Interviewer: What chemical problem does this site pose?

Designer: The target, the DNA repair protein RadC from Flavobacteriaceae, presents greasy strand residues surrounded by polar and charged groups. A binder has to cover the first while accommodating the second. Every structure and outcome here is a computed prediction, with no binding measured.

Interviewer: The target sequence is: MFYQNWDIDQLYLQESFKVMLLNNANRVKGIFEVSKGGITGTLVDVRIIFGVALKSMTTAMILAHNHPSGTLKPSMPDRTLTVKIQKAAEFLDIKLLDHLIISPYSEYFSFADEGIL

The starting nanobody is: EVQLVESGGGLVQAGGSLGLSCSASGLRFSIFIMGWYRQAPGKQREFVARIIGKSTINYADTVKGRFTISRDNAKNTVYLQMNSLKPEDTAVYYCSSVDLDFDEYWGQGTLVTVSS

Here is the predicted structure of the unmutated complex.
Amino acid sequence: MFYQNWDIDQLYLQESFKVMLLNNANRVKGIFEVSKGGITGTLVDVRIIFGVALKSMTTAMILAHNHPSGTLKPSMPDRTLTVKIQKAAEFLDIKLLDHLIISPYSEYFSFADEGIL
Amino acid sequence: EVQLVESGGGLVQAGGSLGLSCSASGLRFSIFIMGWYRQAPGKQREFVARIIGKSTINYADTVKGRFTISRDNAKNTVYLQMNSLKPEDTAVYYCSSVDLDFDEYWGQGTLVTVSS
């Protein structure tokens, strides 16, 4: 449960969506995989994300997913999902700190750094 | 083998200042989160400060306004400037990082002692 790492082969082959959970001590509590294998964006069940977050006493979270193509720019579904999660987190007093898009080449796009979070 | 090495700890008088640094080596993936935690004798390790990405900075309430975190991405180094130090700031200070593979690393710690 605590650590699911990106496999280099996975980063080239399929898109997956992961959530990093942080507790009241602002420590990384765990990382869990929400989905694998979407072609036009990952199908992400927001209820599962917040079910796990609430059970683990989460106070902040970071989202991450990879683009096997290496494209770092967020898609419209990526942006729509991020807004949905951000709004749900606000109602539950959980802070969405960032959303990362990760390439196979150790590069990333950060929603927070680019001012769109 | 990823290694985080803290430096800059020592003895300082209350009201004084001290700068800590932490350098990362042996990385396979870029570091996304860099931060500082501390542990006073007989207490649990507690969060002090962190930088997420380039621009997101968080501080513990107990250090806000007195401590400043910064990083140099080219050197994979994080800094903690500690001003207006109090005896309550006495602790071992640990550097931490999380890379893009979401692996978490810890340094061995550097002791900061603040005398009254």

Numbering runs sequentially along each chain, without an antibody scheme. Changes are always in the nanobody, and the baseline is the best design so far.

Take I52N/S55G/F102I. In CDR2, I52 packs against target I62 and L97, and S55 hydrogen-bonds to D113. In CDR3, F102 covers target M20, I31 and A64. How does this variant fare?

Designer: Far worse, by prediction. No reliable binding arrangement emerges. Losing hydrophobic bulk and a hydroxyl together may cost too much, but the blame cannot be divided.

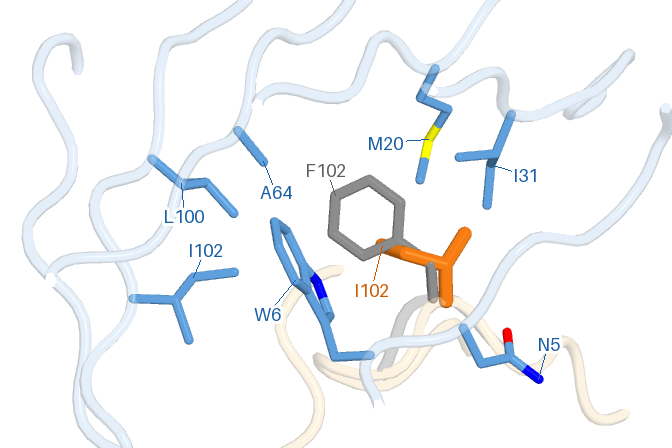
F102I, overlaid on the earlier pose near target M20, I31 and A64, with old side chains gray, new ones orange and target residues blue. Here and below, any dashes link polar atoms that lie close in one sampled model; the text follows the consensus of the predictions, so the two can differ.

Interviewer: N58 in CDR2 grazes target L97. Is N58A likely to strengthen binding?

Designer: Yes, the prediction makes that likely, and it becomes the baseline. A58 makes no lasting contact, while nanobody F32 gains packing on target M20. Any benefit seems indirect, and the contacts don't reveal its cause.

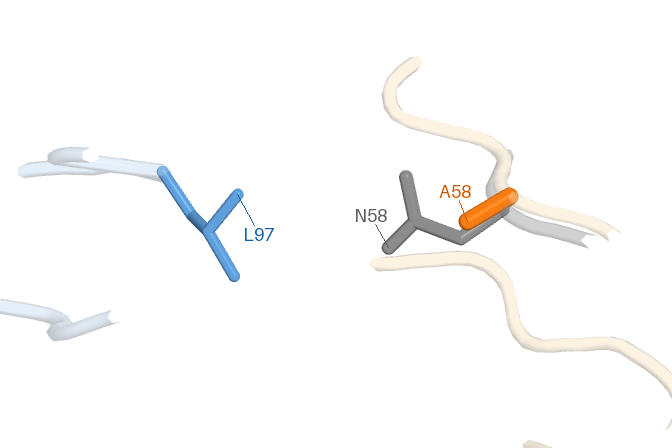
N58A beside target L97.

Interviewer: G53 in CDR2 brushes target Y108 and D113. True or false: G53I changes predicted binding very little.

Designer: False; predicted binding deteriorates. I53 packs on target L100, Y108 and D113, but nanobody F32 leaves Y108 and S30 loses its hydrogen bonds to S106. The branched side chain probably crowds out CDR1.

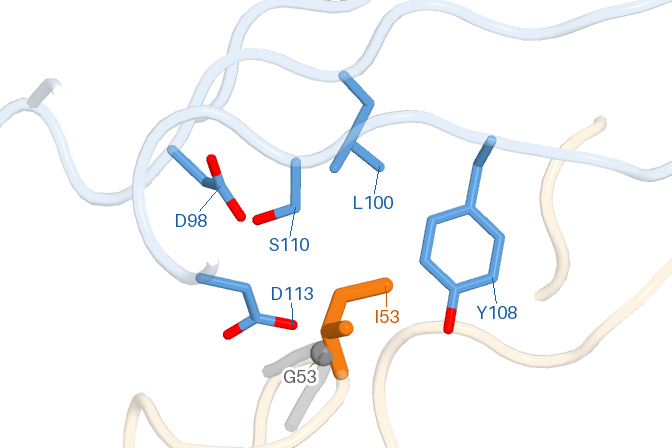
G53I near target L100, Y108 and D113.

Interviewer: I33 in CDR1 lightly touches target M20 and I62, and R50 in CDR2 hydrogen-bonds to N26. Is I33W/R50S expected to bind less well than the baseline?

Designer: Yes, much weaker binding is predicted. Both new residues merely graze target N26, the nanobody shifts, and its framework loses a hydrogen bond to N26 and packing on R27. Tryptophan may be too large here, serine too short, or both.

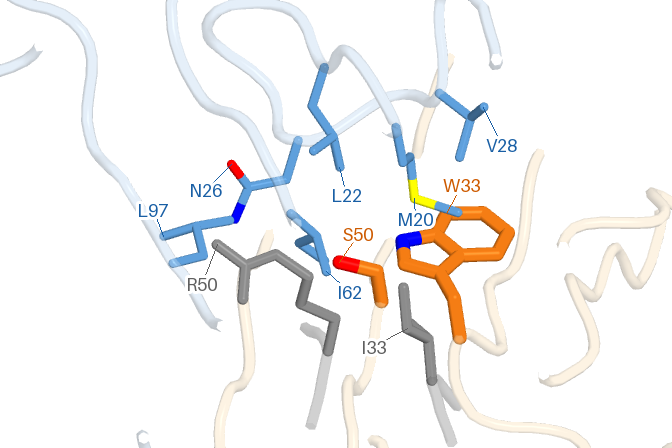
I33W/R50S near target M20, N26 and I62.

Interviewer: With R50K alone, replacing that same partner of target N26, does the nanobody hold on as well?

Designer: No, it is predicted to hold less well. K50 still packs on N26 and bonds to its backbone, so the contacts explain little. Arginine's flat, multi-donor tip may suit this spot in a way that charge alone does not.

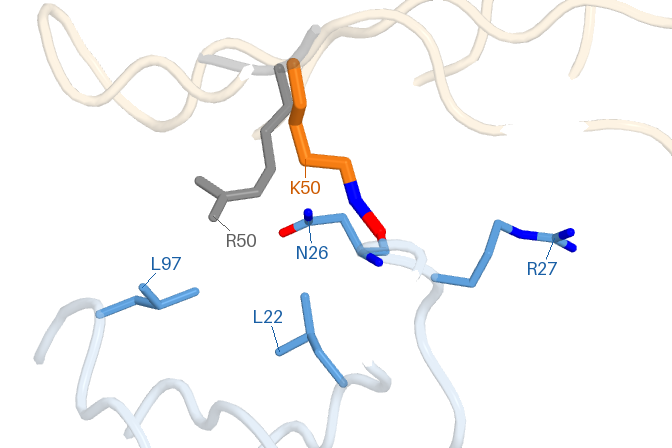
R50K beside target N26 and R27.

Interviewer: F32 in CDR1 spans target M20, I62, L100 and Y108, with I33 at the edge of M20 and I62. How does F32L/I33V compare?

Designer: It is modelled as far worse. L32 keeps only target L100, and V33 just skims I62. The smaller pair presumably leaves the hydrophobic patch underfilled.

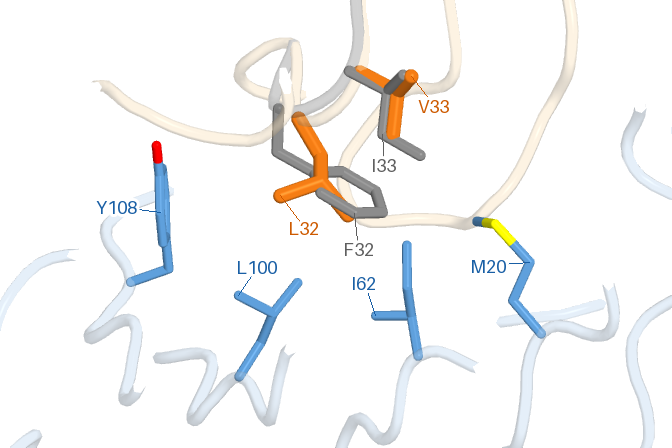
F32L/I33V against target M20, I62, L100 and Y108.

Interviewer: Is G53A/V98L/L100S likely to strengthen binding? G53 brushes target Y108 and D113, and V98 in CDR3 brushes M20 and V28. The nanobody's L100 packs on target I102, S106 and Y108, its backbone bonding to W6.

Designer: No, it is predicted to weaken it. A53 reaches target Y108 and L98 reaches M20, but S100 retains only I102. The pose moves, and nanobody S30 loses its bonds to S106. I suspect the missing leucine, though no change is isolated.

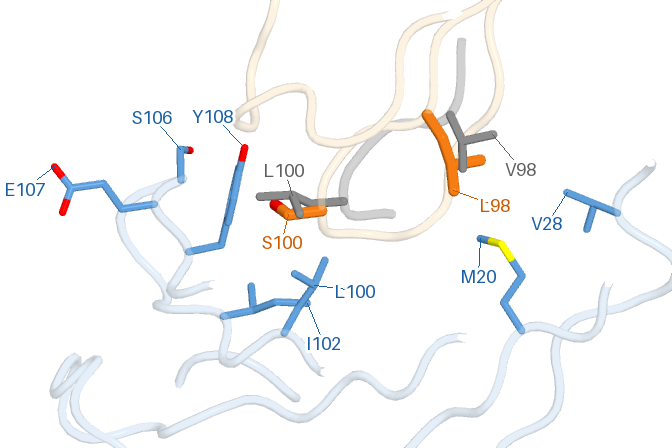
L100S and V98L near target M20, I102 and Y108.

Interviewer: True or false: G53H/F102M has little effect. It replaces the glycine beside target Y108 and the ring on M20, I31 and A64.

Designer: False; computed binding deteriorates sharply. H53 hydrogen-bonds to target Y108, but nanobody S30 loses its S106 bonds, as with isoleucine at 53. M102 misses target A64. Crowding and a less complete fit could both contribute.

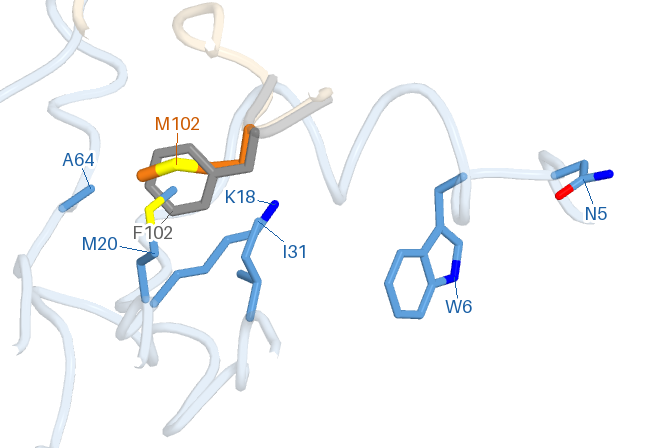
F102M near target M20, I31 and A64.

Interviewer: F29 in CDR1 skims target I8, L11 and S106, and S55 bonds to D113. Is F29Y/S55D predicted to bind less well?

Designer: Yes, weaker binding is predicted. Y29 grazes only target S106. D55 puts a negative charge next to D113, probably turning a hydrogen bond into repulsion.

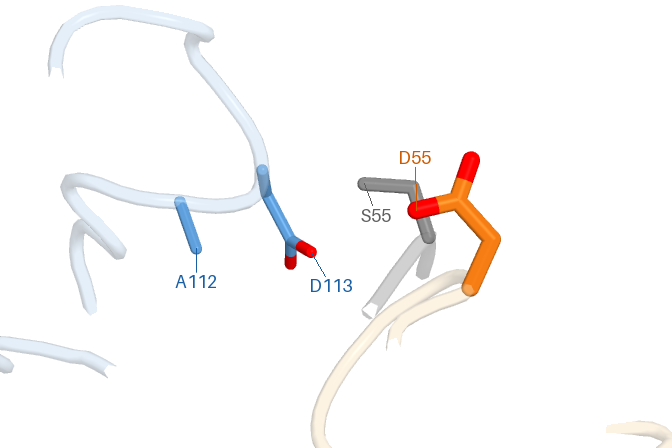
S55D beside target A112 and D113.

Interviewer: F32 covers the patch around target I62, G53 sits by Y108, and D103 in CDR3 grazes Y3. Does F32Y/G53A/D103K hold on as well?

Designer: Yes, even better in the prediction, making it the new baseline. Y32 keeps target I62, L100 and Y108 and adds a hydrogen bond to D98. A53 packs on Y108, and K103 on N5. Tyrosine plausibly serves both the patch and its polar rim, while alanine fills a small gap, but the three share the credit.

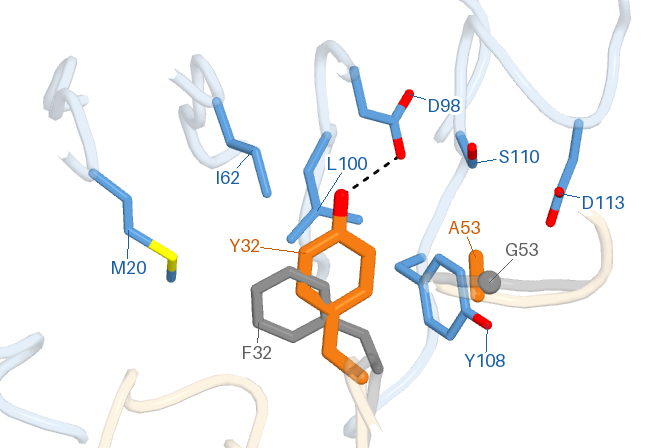
F32Y and G53A near target I62, D98, L100 and Y108.

Interviewer: Nanobody L100 now packs on target L100, S106 and Y108, still bonding to W6, and K103 rests on N5. How does L100F/K103S fare?

Designer: Far worse, according to the model. F100 packs on target L100, I102 and Y108, and S103 bonds to N5. However, the backbone bond to W6 goes, and nanobody Y32 leaves Y108. The ring may fit awkwardly despite its contacts.

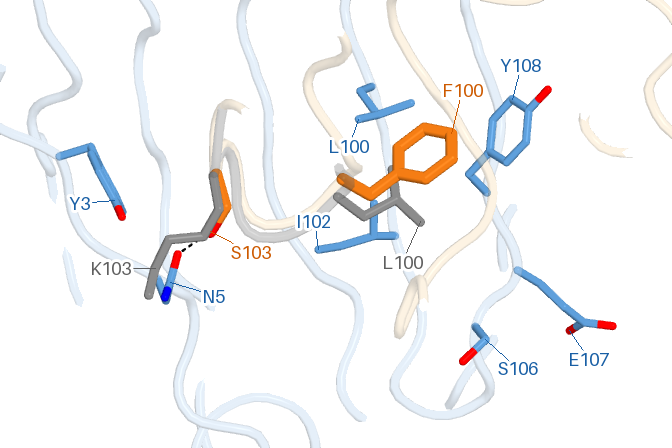
L100F/K103S near target N5, L100, I102 and Y108.

Interviewer: R28 in CDR1 brushes target I8 and S106. D101 in CDR3 packs on W6 and bonds to its backbone. Is R28M/D101M likely to strengthen binding?

Designer: No, it is predicted to be about neutral, so the baseline stays. M28 grazes target S106, and M101 packs on W6 and L11 without the hydrogen bond. Added hydrophobic contact may offset that loss.

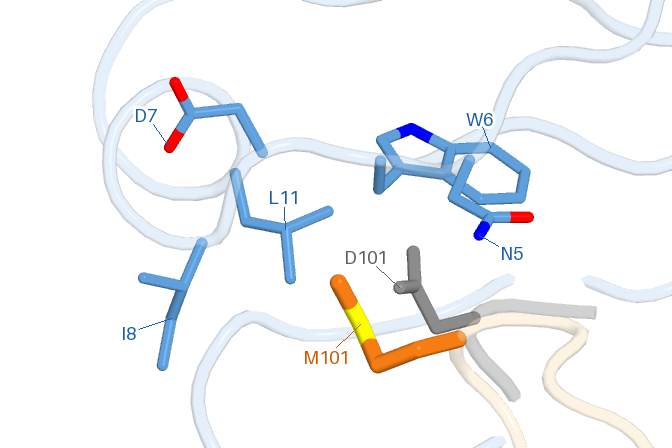
D101M near target W6 and L11.

Interviewer: S30 in CDR1 hydrogen-bonds to the backbone of target S106. True or false: S30I changes predicted binding very little.

Designer: True in the model, and serine stays. I30 only brushes target S106 and Y108. That bond appears dispensable, so its loss in earlier variants may have been a symptom of a displaced loop.

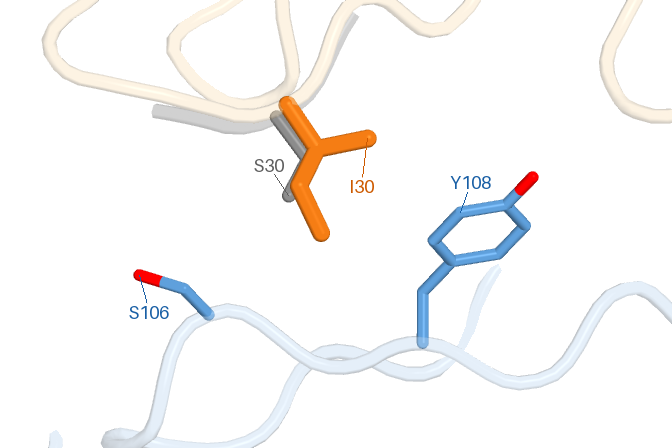
S30I beside target S106 and Y108.

Interviewer: Y32 covers the patch and bonds to target D98, F102 contacts M20, I31, A64 and L100, and E104 in CDR3 forms a salt bridge with R27. Is Y32L/F102L/E104K expected to bind less well than the baseline?

Designer: Yes, far weaker binding is expected. L32 retains just target L100. L102 touches W6 but gives up A64 and L100, and K104 merely grazes V28. Leucines probably cannot match the rings' coverage, and the charge reversal also removes the salt bridge.

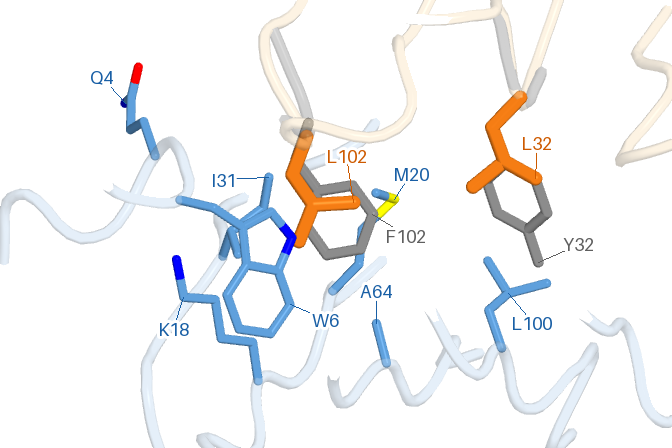
F102L and Y32L near target M20, I31, A64 and L100.

Interviewer: Y32W/I33T replaces that tyrosine and the isoleucine skimming target M20 and I62. Does it hold on as well?

Designer: No, its modelled hold is much poorer. W32 covers the patch but lacks the bond to target D98, and T33 makes no stable contact. Nanobody L100 and F102 both leave target L100, perhaps displaced by the larger ring.

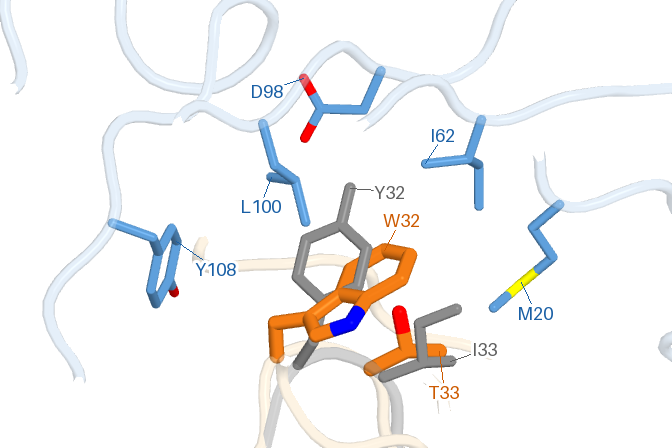
Y32W/I33T near target M20, I62, D98 and L100.

Interviewer: F29 grazes target S106, S30 bonds to it, and nanobody L100 packs on target L100, S106 and Y108. How does F29D/S30N/L100M fare?

Designer: It is expected to fare worse. D29 bonds to target S106, but N30 has no steady partner and M100 keeps only Y108. One new polar contact apparently cannot repay the lost packing.

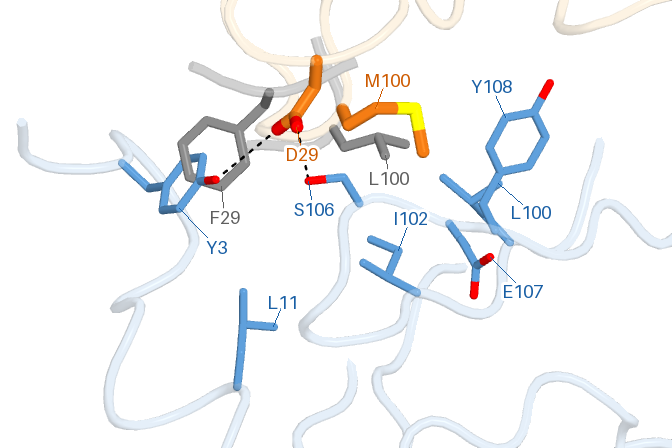
L100M and F29D near target L100, S106 and Y108.

Interviewer: D101 packs on and bonds to target W6, and E104 pairs with R27. Is D101L/E104I likely to strengthen binding?

Designer: Yes, it is predicted to, and both changes are kept. L101 packs on target W6 and L11, with a backbone-to-backbone bond to W6. I104 trades the salt bridge for packing on Y3 and V28, and nanobody F29 settles onto L11, P104 and S106. Covering these greasy groups is plausibly worth more than an exposed ion pair.

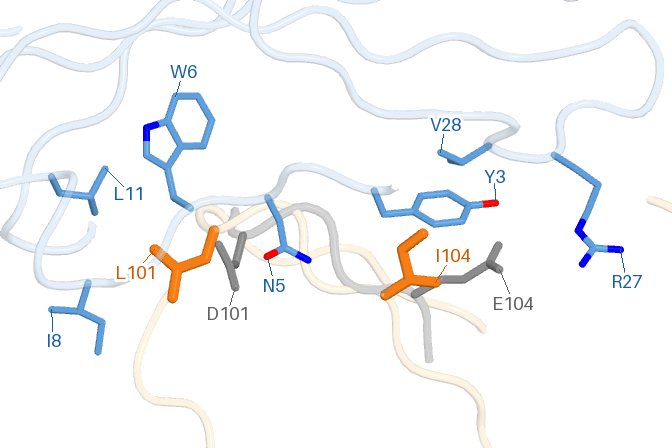
D101L/E104I near target Y3, W6, L11 and V28.

Interviewer: Which design is best overall?

Designer: The one carrying F32Y/G53A/N58A/D101L/D103K/E104I, predicted to bind far better than the start, with a confidently modelled interface: EVQLVESGGGLVQAGGSLGLSCSASGLRFSIYIMGWYRQAPGKQREFVARIIAKSTIAYADTVKGRFTISRDNAKNTVYLQMNSLKPEDTAVYYCSSVDLLFKIYWGQGTLVTVSS

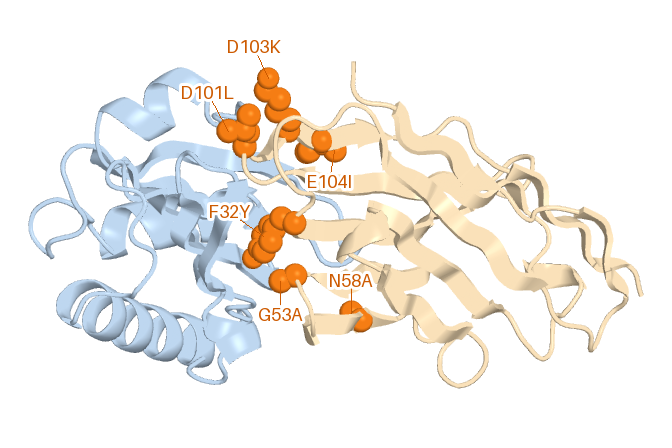
The whole final complex, with the target pale blue, the nanobody pale orange and changed side chains as orange spheres.

Interviewer: What does this target want from a binder?

Designer: The predictions favor aromatic rings over its hydrophobic strands: tyrosine at nanobody position 32, reaching target D98, and phenylalanine at 102. They favor leucine at 100 and aliphatic side chains at 101 and 104, facing the target's N-terminal residues. Around that core, they prefer arginine at 50 for target N26, serine at 55 for D113, and small residues at 53 and 58. Position 30 tolerates isoleucine.

They disfavor bulk at 53 and lysine at 50. Variants that shrink either ring, replace nanobody I33 or L100, or put an acid beside target D113 also fall behind, although those changes always come with others.